Designing a nanobody against a nucleotidyltransferase domain

A tyrosine sits on a helix of our target, a bacterial polymerase beta nucleotidyltransferase domain-containing protein, with aspartates beside it and a hydrophobic patch just beyond.

Target sequence: MVCYEGSREGSLMREDIPEGQDEVIEMFLDRISPLRGEIEQIYLFGSRSRGDWRPDSDYDLLIVLKRKDGRIVDGLYDGVMDVLLSTGRLISLKIFTRSEFDRLRSIPTPFMQNLMREGIKIG

Starting nanobody (VHH): QLQLVESGGGLVQAGGSLRLSCTASGSSYIMGWFRQGPGKEREFVAVIRIRKDATYYVDSVKGRFTISRDNAKNTLYLQMNSLKSEDTAVYYCAAIAADPYGDVYWGKGTRVTVSS

Residues are numbered sequentially along each chain, not by an antibody scheme. Every structure here is computed, and every binding outcome is inferred from those models rather than measured.

That tyrosine is target Y77, and binder Y29, I30 and R49 start out against it. Binder R49, R51 and K52 form salt bridges in the acidic patch of target D74 and D78, while binder F34, F44, V47, Y56 and W106 cover target M81, L84, L85 and L90. Each design makes one substitution in the reference, meaning the best binder so far.

1. Q: Does R51S enhance binding to the target? A: No, predicted binding is essentially unaltered. Binder R51 forms a salt bridge with target D74, and serine offers a hydrogen bond instead, while binder K52 stops leaning on that aspartate. A neutral polar partner seems sufficient here, but it brings no advantage, so we keep the starting design.

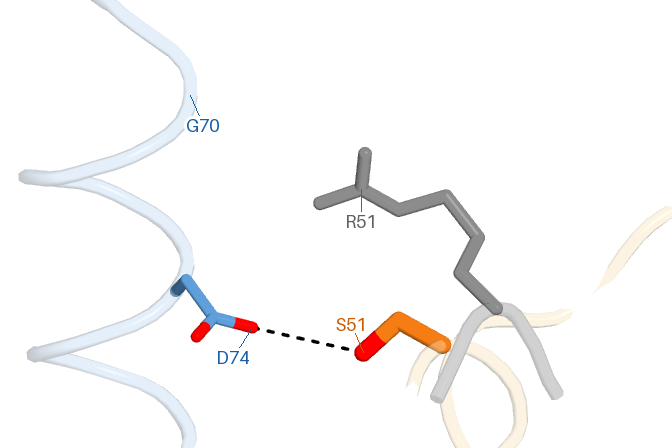
R51S beside target G70 and D74, with the old side chain gray, the new one orange and target residues blue. Throughout, dashed lines are the polar contacts of just the one model drawn; the discussion ignores those that don't recur across predictions.

2. Q: Is G102M favourable or unfavourable for binding? A: Favourable, by prediction. The glycine's backbone hydrogen bond to target S92 gives way to methionine packing against target Y77. Binder Y29 also gains contact with target V73 and a hydrogen bond to D74, although binder K52 slips off D74. A flexible nonpolar side chain plausibly covers surface that glycine leaves bare. This design becomes the reference.

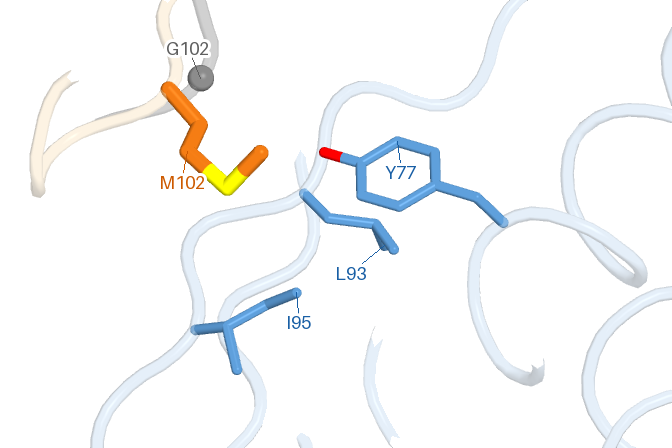
G102M with target Y77, L93 and I95.

3. Q: After Y101L, does binding go down? A: No, it stays level in the model. Leucine still rests against target F96, but the backbone hydrogen bond to target K94 goes, and binder K52 returns to target D74. The aromatic ring appears dispensable, though with nothing gained we retain tyrosine.

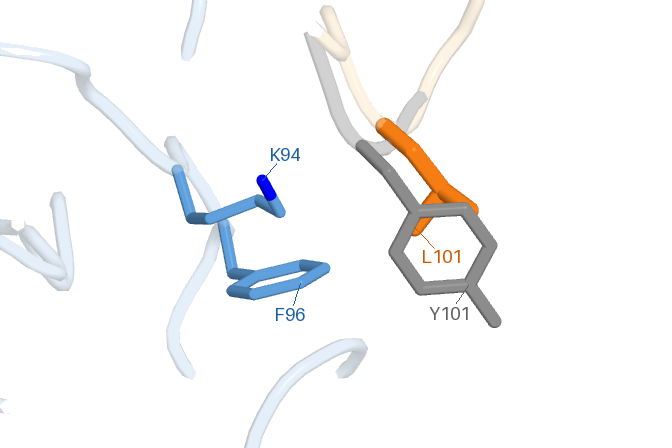
Y101L near target K94 and F96.

4. Q: Does the R49L variant lose affinity? A: Yes, predicted affinity falls, so arginine stays. Binder R49 hydrogen-bonds to the backbone of target D74, lies against Y77 and pairs with D78. Leucine exchanges all of that for contact with target M81. New packing by binder R51, K52 and M102 does not compensate, which suggests that this acidic spot needs polar partners.

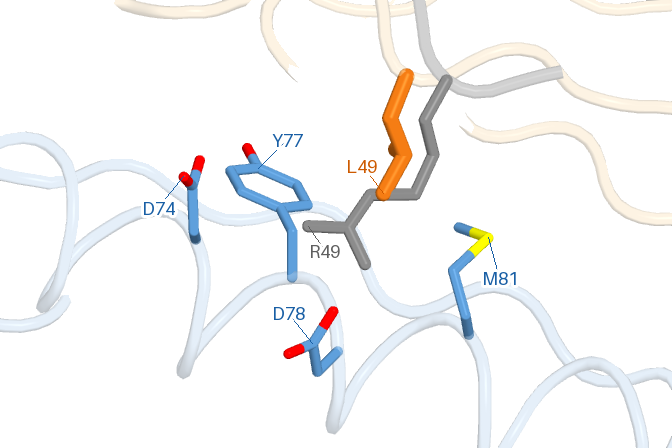
R49L among target D74, Y77, D78 and M81.

5. Q: Would you call D103N a gain or a loss? A: Seemingly neither; the computed result is a wash. The salt bridge to target K94 becomes a hydrogen bond, and binder E41 picks up contact with target P55 and D56. An amide can still accept a hydrogen bond from lysine, which may be why losing the charge is tolerated. The reference stands.

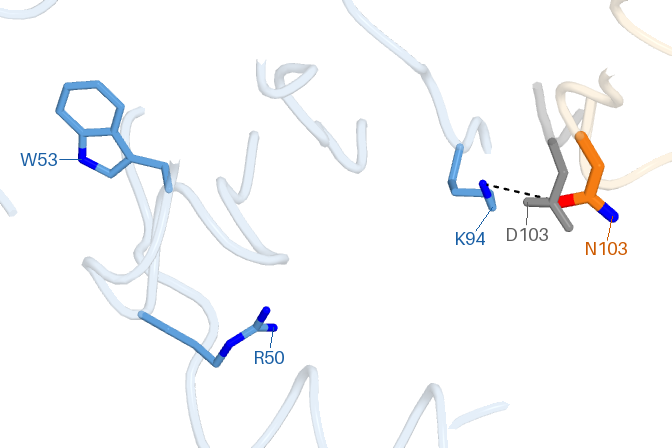
D103N with target R50, W53 and K94.

6. Q: Is the K52H variant a stronger binder? A: No, it is expected to bind about as well. Lysine's salt bridge to target D78 disappears, while histidine settles against target D74 and hydrogen-bonds to it. Trading one aspartate for the other apparently evens out, and we keep lysine.

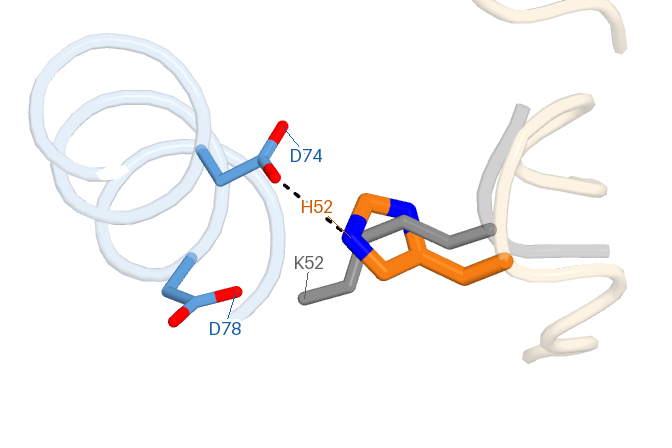
K52H beside target D74 and D78.

7. Q: Does I30R enhance binding? A: No, it sharply reduces predicted binding and is discarded. Binder I30 sits against target Y77, but with arginine the nanobody cannot be placed reliably, so we have no new contacts to read. One possibility is that a long, charged side chain fits poorly where a compact hydrophobic one meets the ring.

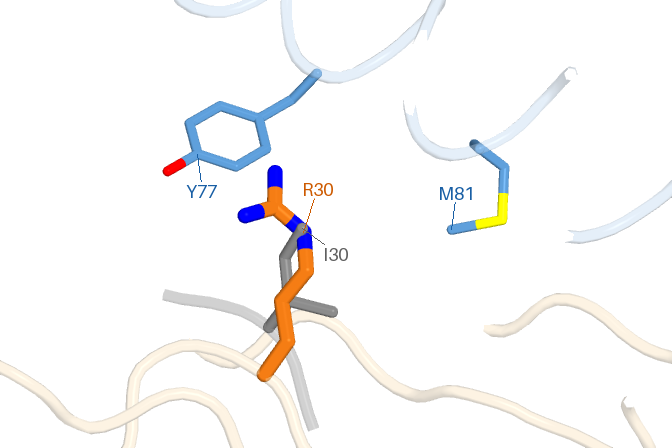
I30R with target Y77 and M81.

8. Q: Is Y56N favourable or unfavourable? A: Unfavourable, according to the model. Binder Y56 spans target M81 and L85, whereas asparagine reaches only L85. A small polar amide is probably a poor cover for a hydrophobic patch that suits a broad ring. Tyrosine remains.

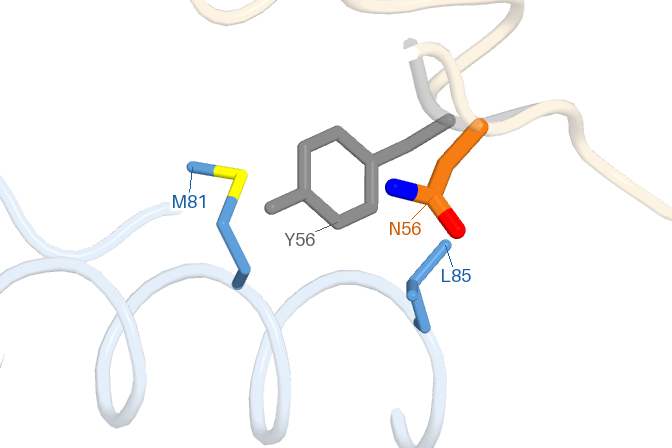
Y56N next to target M81 and L85.

9. Q: Does binding drop after Y101D? A: No, it is predicted to hold level. Aspartate keeps the backbone hydrogen bond to target K94 but gives up F96. Elsewhere, binder D99 forms a salt bridge with target K68, binder V47 reaches target L84, and binder Y29 leaves target V73. These shifts may cancel, and position 101 again looks tolerant. The reference is unchanged.

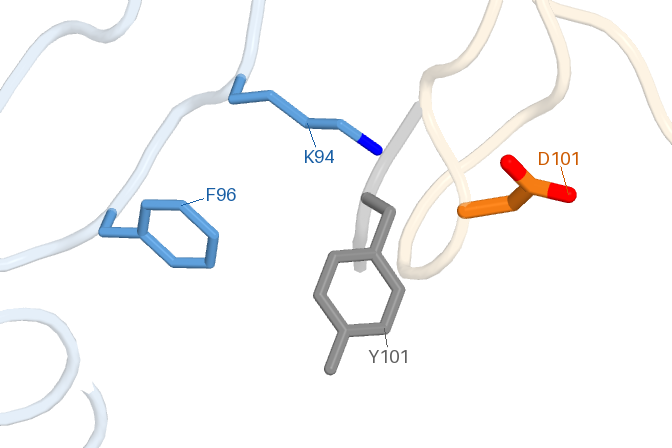
Y101D near target K94 and F96.

10. Q: Does the V47F variant lose affinity? A: Yes, computed affinity is lower, and we keep valine. Binder V47 touches target M81, and phenylalanine adds L84. Binder I30 and K52 gain packing too, but binder Y29 loses its hold on target V73, D74 and Y77. The likely lesson is that extra bulk in one place can unseat a useful residue in another.

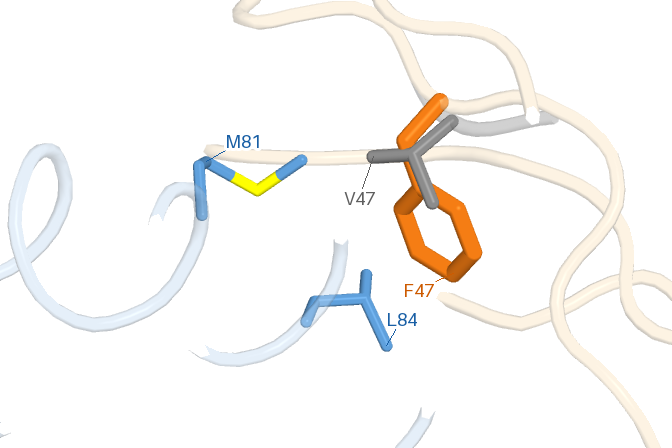
V47F with target M81 and L84.

11. Q: In your view, is P100R a gain or a loss? A: Seemingly a gain, as predicted binding improves. Proline only grazes target I95 and F96. Arginine makes a backbone hydrogen bond to target K68 and a salt bridge with target E100, polar contacts that may account for the benefit. Meanwhile, binder R49 adds packing against target D78, and binder M102 moves off target Y77. The reference now carries G102M and P100R.

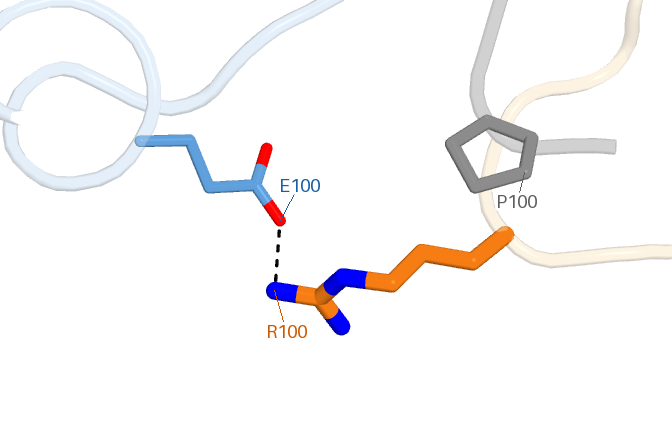
Binder substitution P100R beside target E100.

12. Q: Is the I96Y variant a stronger binder? A: No, it is predicted to be far weaker. Binder I96 rests on target Y77; tyrosine keeps that contact, reaches target L90 and hydrogen-bonds to the backbone of I91. Binder F34 and M102 also gain packing, while binder R49 loses its packing on target D78 and binder R100 its bond to target K68. The added contacts may reflect crowding more than fit. Isoleucine stays.

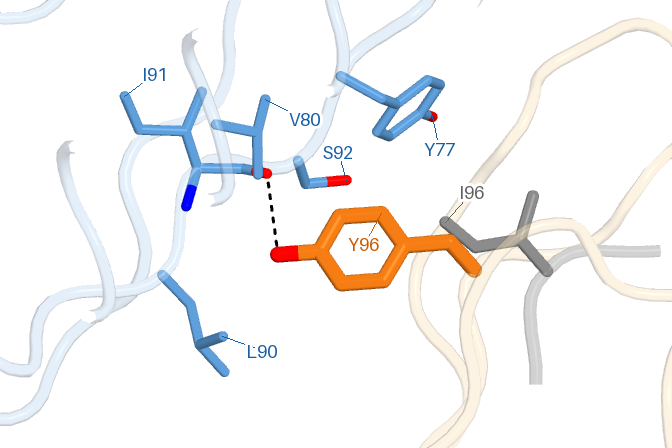
I96Y among target Y77, V80, L90, I91 and S92.

13. Q: Does I30F enhance binding? A: No, modelled binding falls steeply, and the substitution is dropped. Phenylalanine retains isoleucine's contact with target Y77 and extends to M81. Binder M102 shifts from target V73 to Y77, binder F34 and V104 gain contacts, and binder R49 loses packing against target D78. As with arginine at this position, a larger side chain may simply lack room.

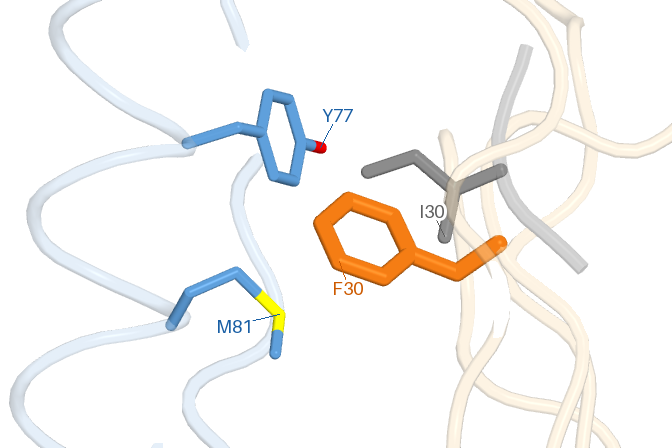
I30F beside target Y77 and M81.

14. Q: Is V104L favourable or unfavourable? A: The prediction is favourable. In the reference, binder V104 has no consistent contact with the target, and leucine just brushes target L90 and S92. Its longer reach might fill a little space at the edge of the hydrophobic patch, but such faint contacts do not really explain the gain. V104L joins G102M and P100R in the reference.

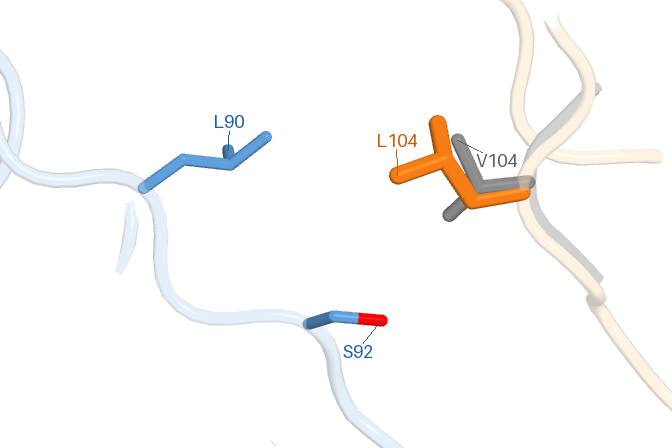
V104L near target L90 and S92.

15. Q: After I96L, does binding go down? A: Yes, predicted binding goes down a long way, so we retain isoleucine. Both isomers touch target Y77. Binder R49 gains a salt bridge to target D74 and binder M102 regains target Y77, while binder Y29 loses target V73. These changes do not account for so large a fall. Taken with I96Y, it suggests that isoleucine's exact branching matters here.

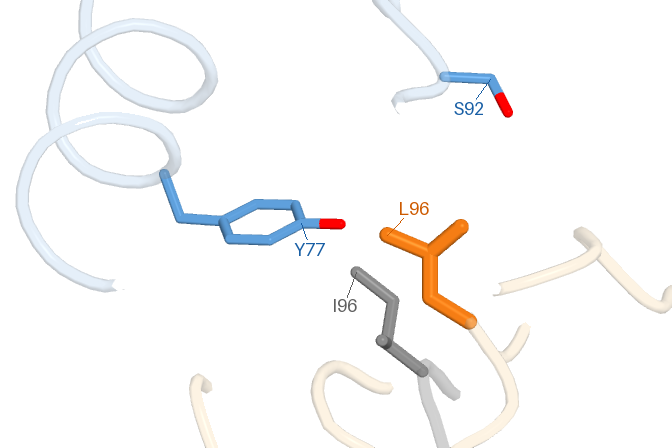
I96L with target Y77 and S92.

16. Q: Does the R51V variant lose affinity? A: No, modelled affinity is preserved. Valine abandons the salt bridge to target D74 and finds no lasting partner. Binder R49 and K52 both form salt bridges with that aspartate, although it loses a hydrogen bond from binder Y29 and packing from K52. Neighbouring positive charges apparently stand in for R51. The reference stays as it is.

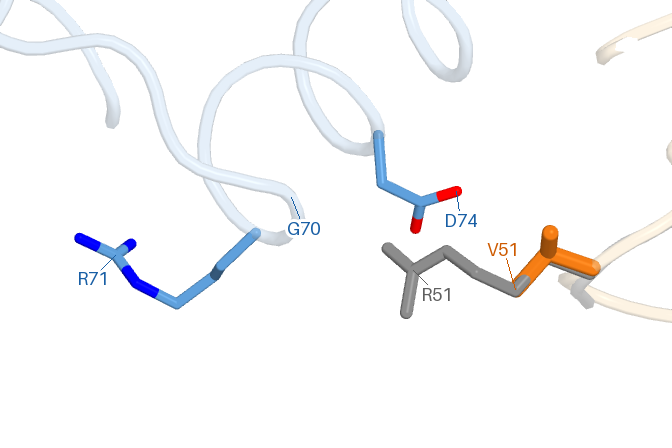
R51V near target G70, R71 and D74.

17. Q: Would you judge R49K a gain or a loss? A: A loss, going by the prediction. Lysine keeps the salt bridge to target D78 but lacks arginine's hydrogen bond to the D74 backbone and its packing on Y77 and D78. A new contact between binder F34 and target L84 does not rescue it. Charge alone seems insufficient, and we keep arginine with its flat, hydrogen-bonding guanidinium group.

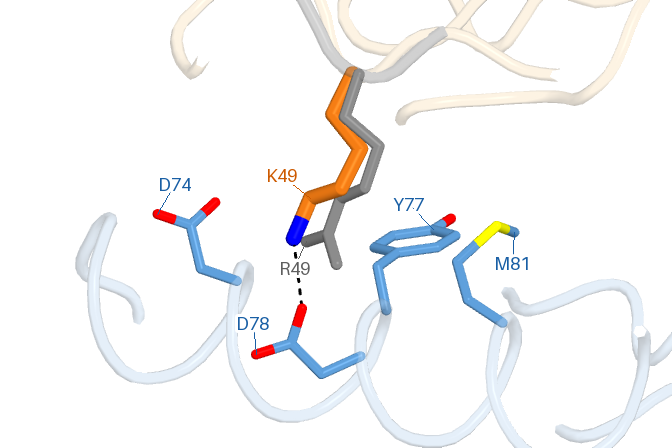
R49K among target D74, Y77, D78 and M81.

18. Q: Is the D53G variant a stronger binder? A: No, its computed binding is about the same. Neither aspartate nor glycine engages the target steadily, and the only contact lost is the packing of binder R49 on target D78. This position appears to lie outside the working interface, and the substitution is not adopted.

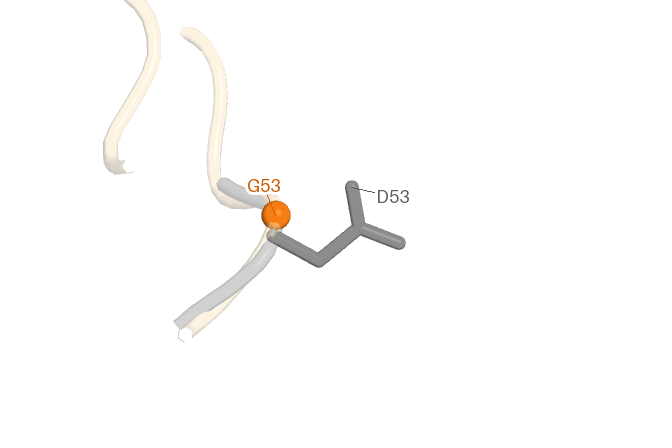
D53G, with no target residue close enough to be drawn.

19. Q: Does R100K enhance binding? A: No, predicted binding is much the same, and arginine is retained. In the current reference, binder R100 only skims target K68, and lysine does likewise. The salt bridge to target E100 is no longer evident, so we should be cautious about crediting it for the earlier gain. Positive charge or the removal of proline could equally be responsible.

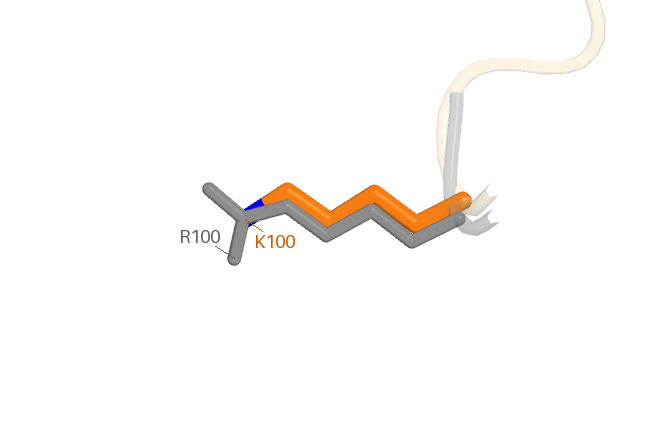
R100K, with no target residue near enough to show.

The best design overall is design 14, which carries G102M, P100R and V104L. It is predicted to bind far better than the starting nanobody, and its interface is modelled with confidence.

Final sequence: QLQLVESGGGLVQAGGSLRLSCTASGSSYIMGWFRQGPGKEREFVAVIRIRKDATYYVDSVKGRFTISRDNAKNTLYLQMNSLKSEDTAVYYCAAIAADRYMDLYWGKGTRVTVSS

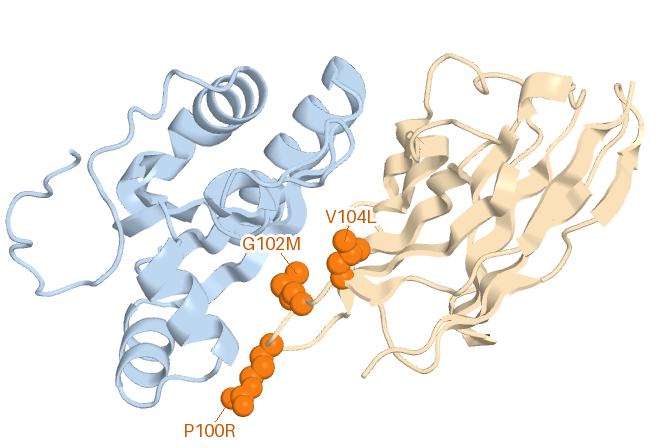
The whole final complex, with the target pale blue, the binder pale orange and the side chains that differ from the start as orange spheres.

So what does this target want from a binder? The predictions favour a close fit around target Y77, with isoleucine at binder positions 30 and 96 and Y29 alongside. They favour arginine at binder position 49, where it combines packing on that ring with polar contacts to target D74 and D78. Over target M81 and L85, they prefer a small valine at binder position 47 and a broad tyrosine at 56. Binder F34, F44 and W106 cover the rest of the hydrophobic patch, though no design tests them.

The predicted gains all lie in the binder's CDR3 loop: arginine or lysine at 100, methionine at 102 and leucine at 104. Binder positions 51, 52, 53, 101 and 103 tolerate the substitutions tried. What the models advise against is enlarging or reshaping the two isoleucines, adding bulk at 47, placing a small polar residue at 56, or reducing R49 to charge or hydrophobicity alone. A substitution that looks conservative, or one that adds contacts, can still lower predicted binding sharply.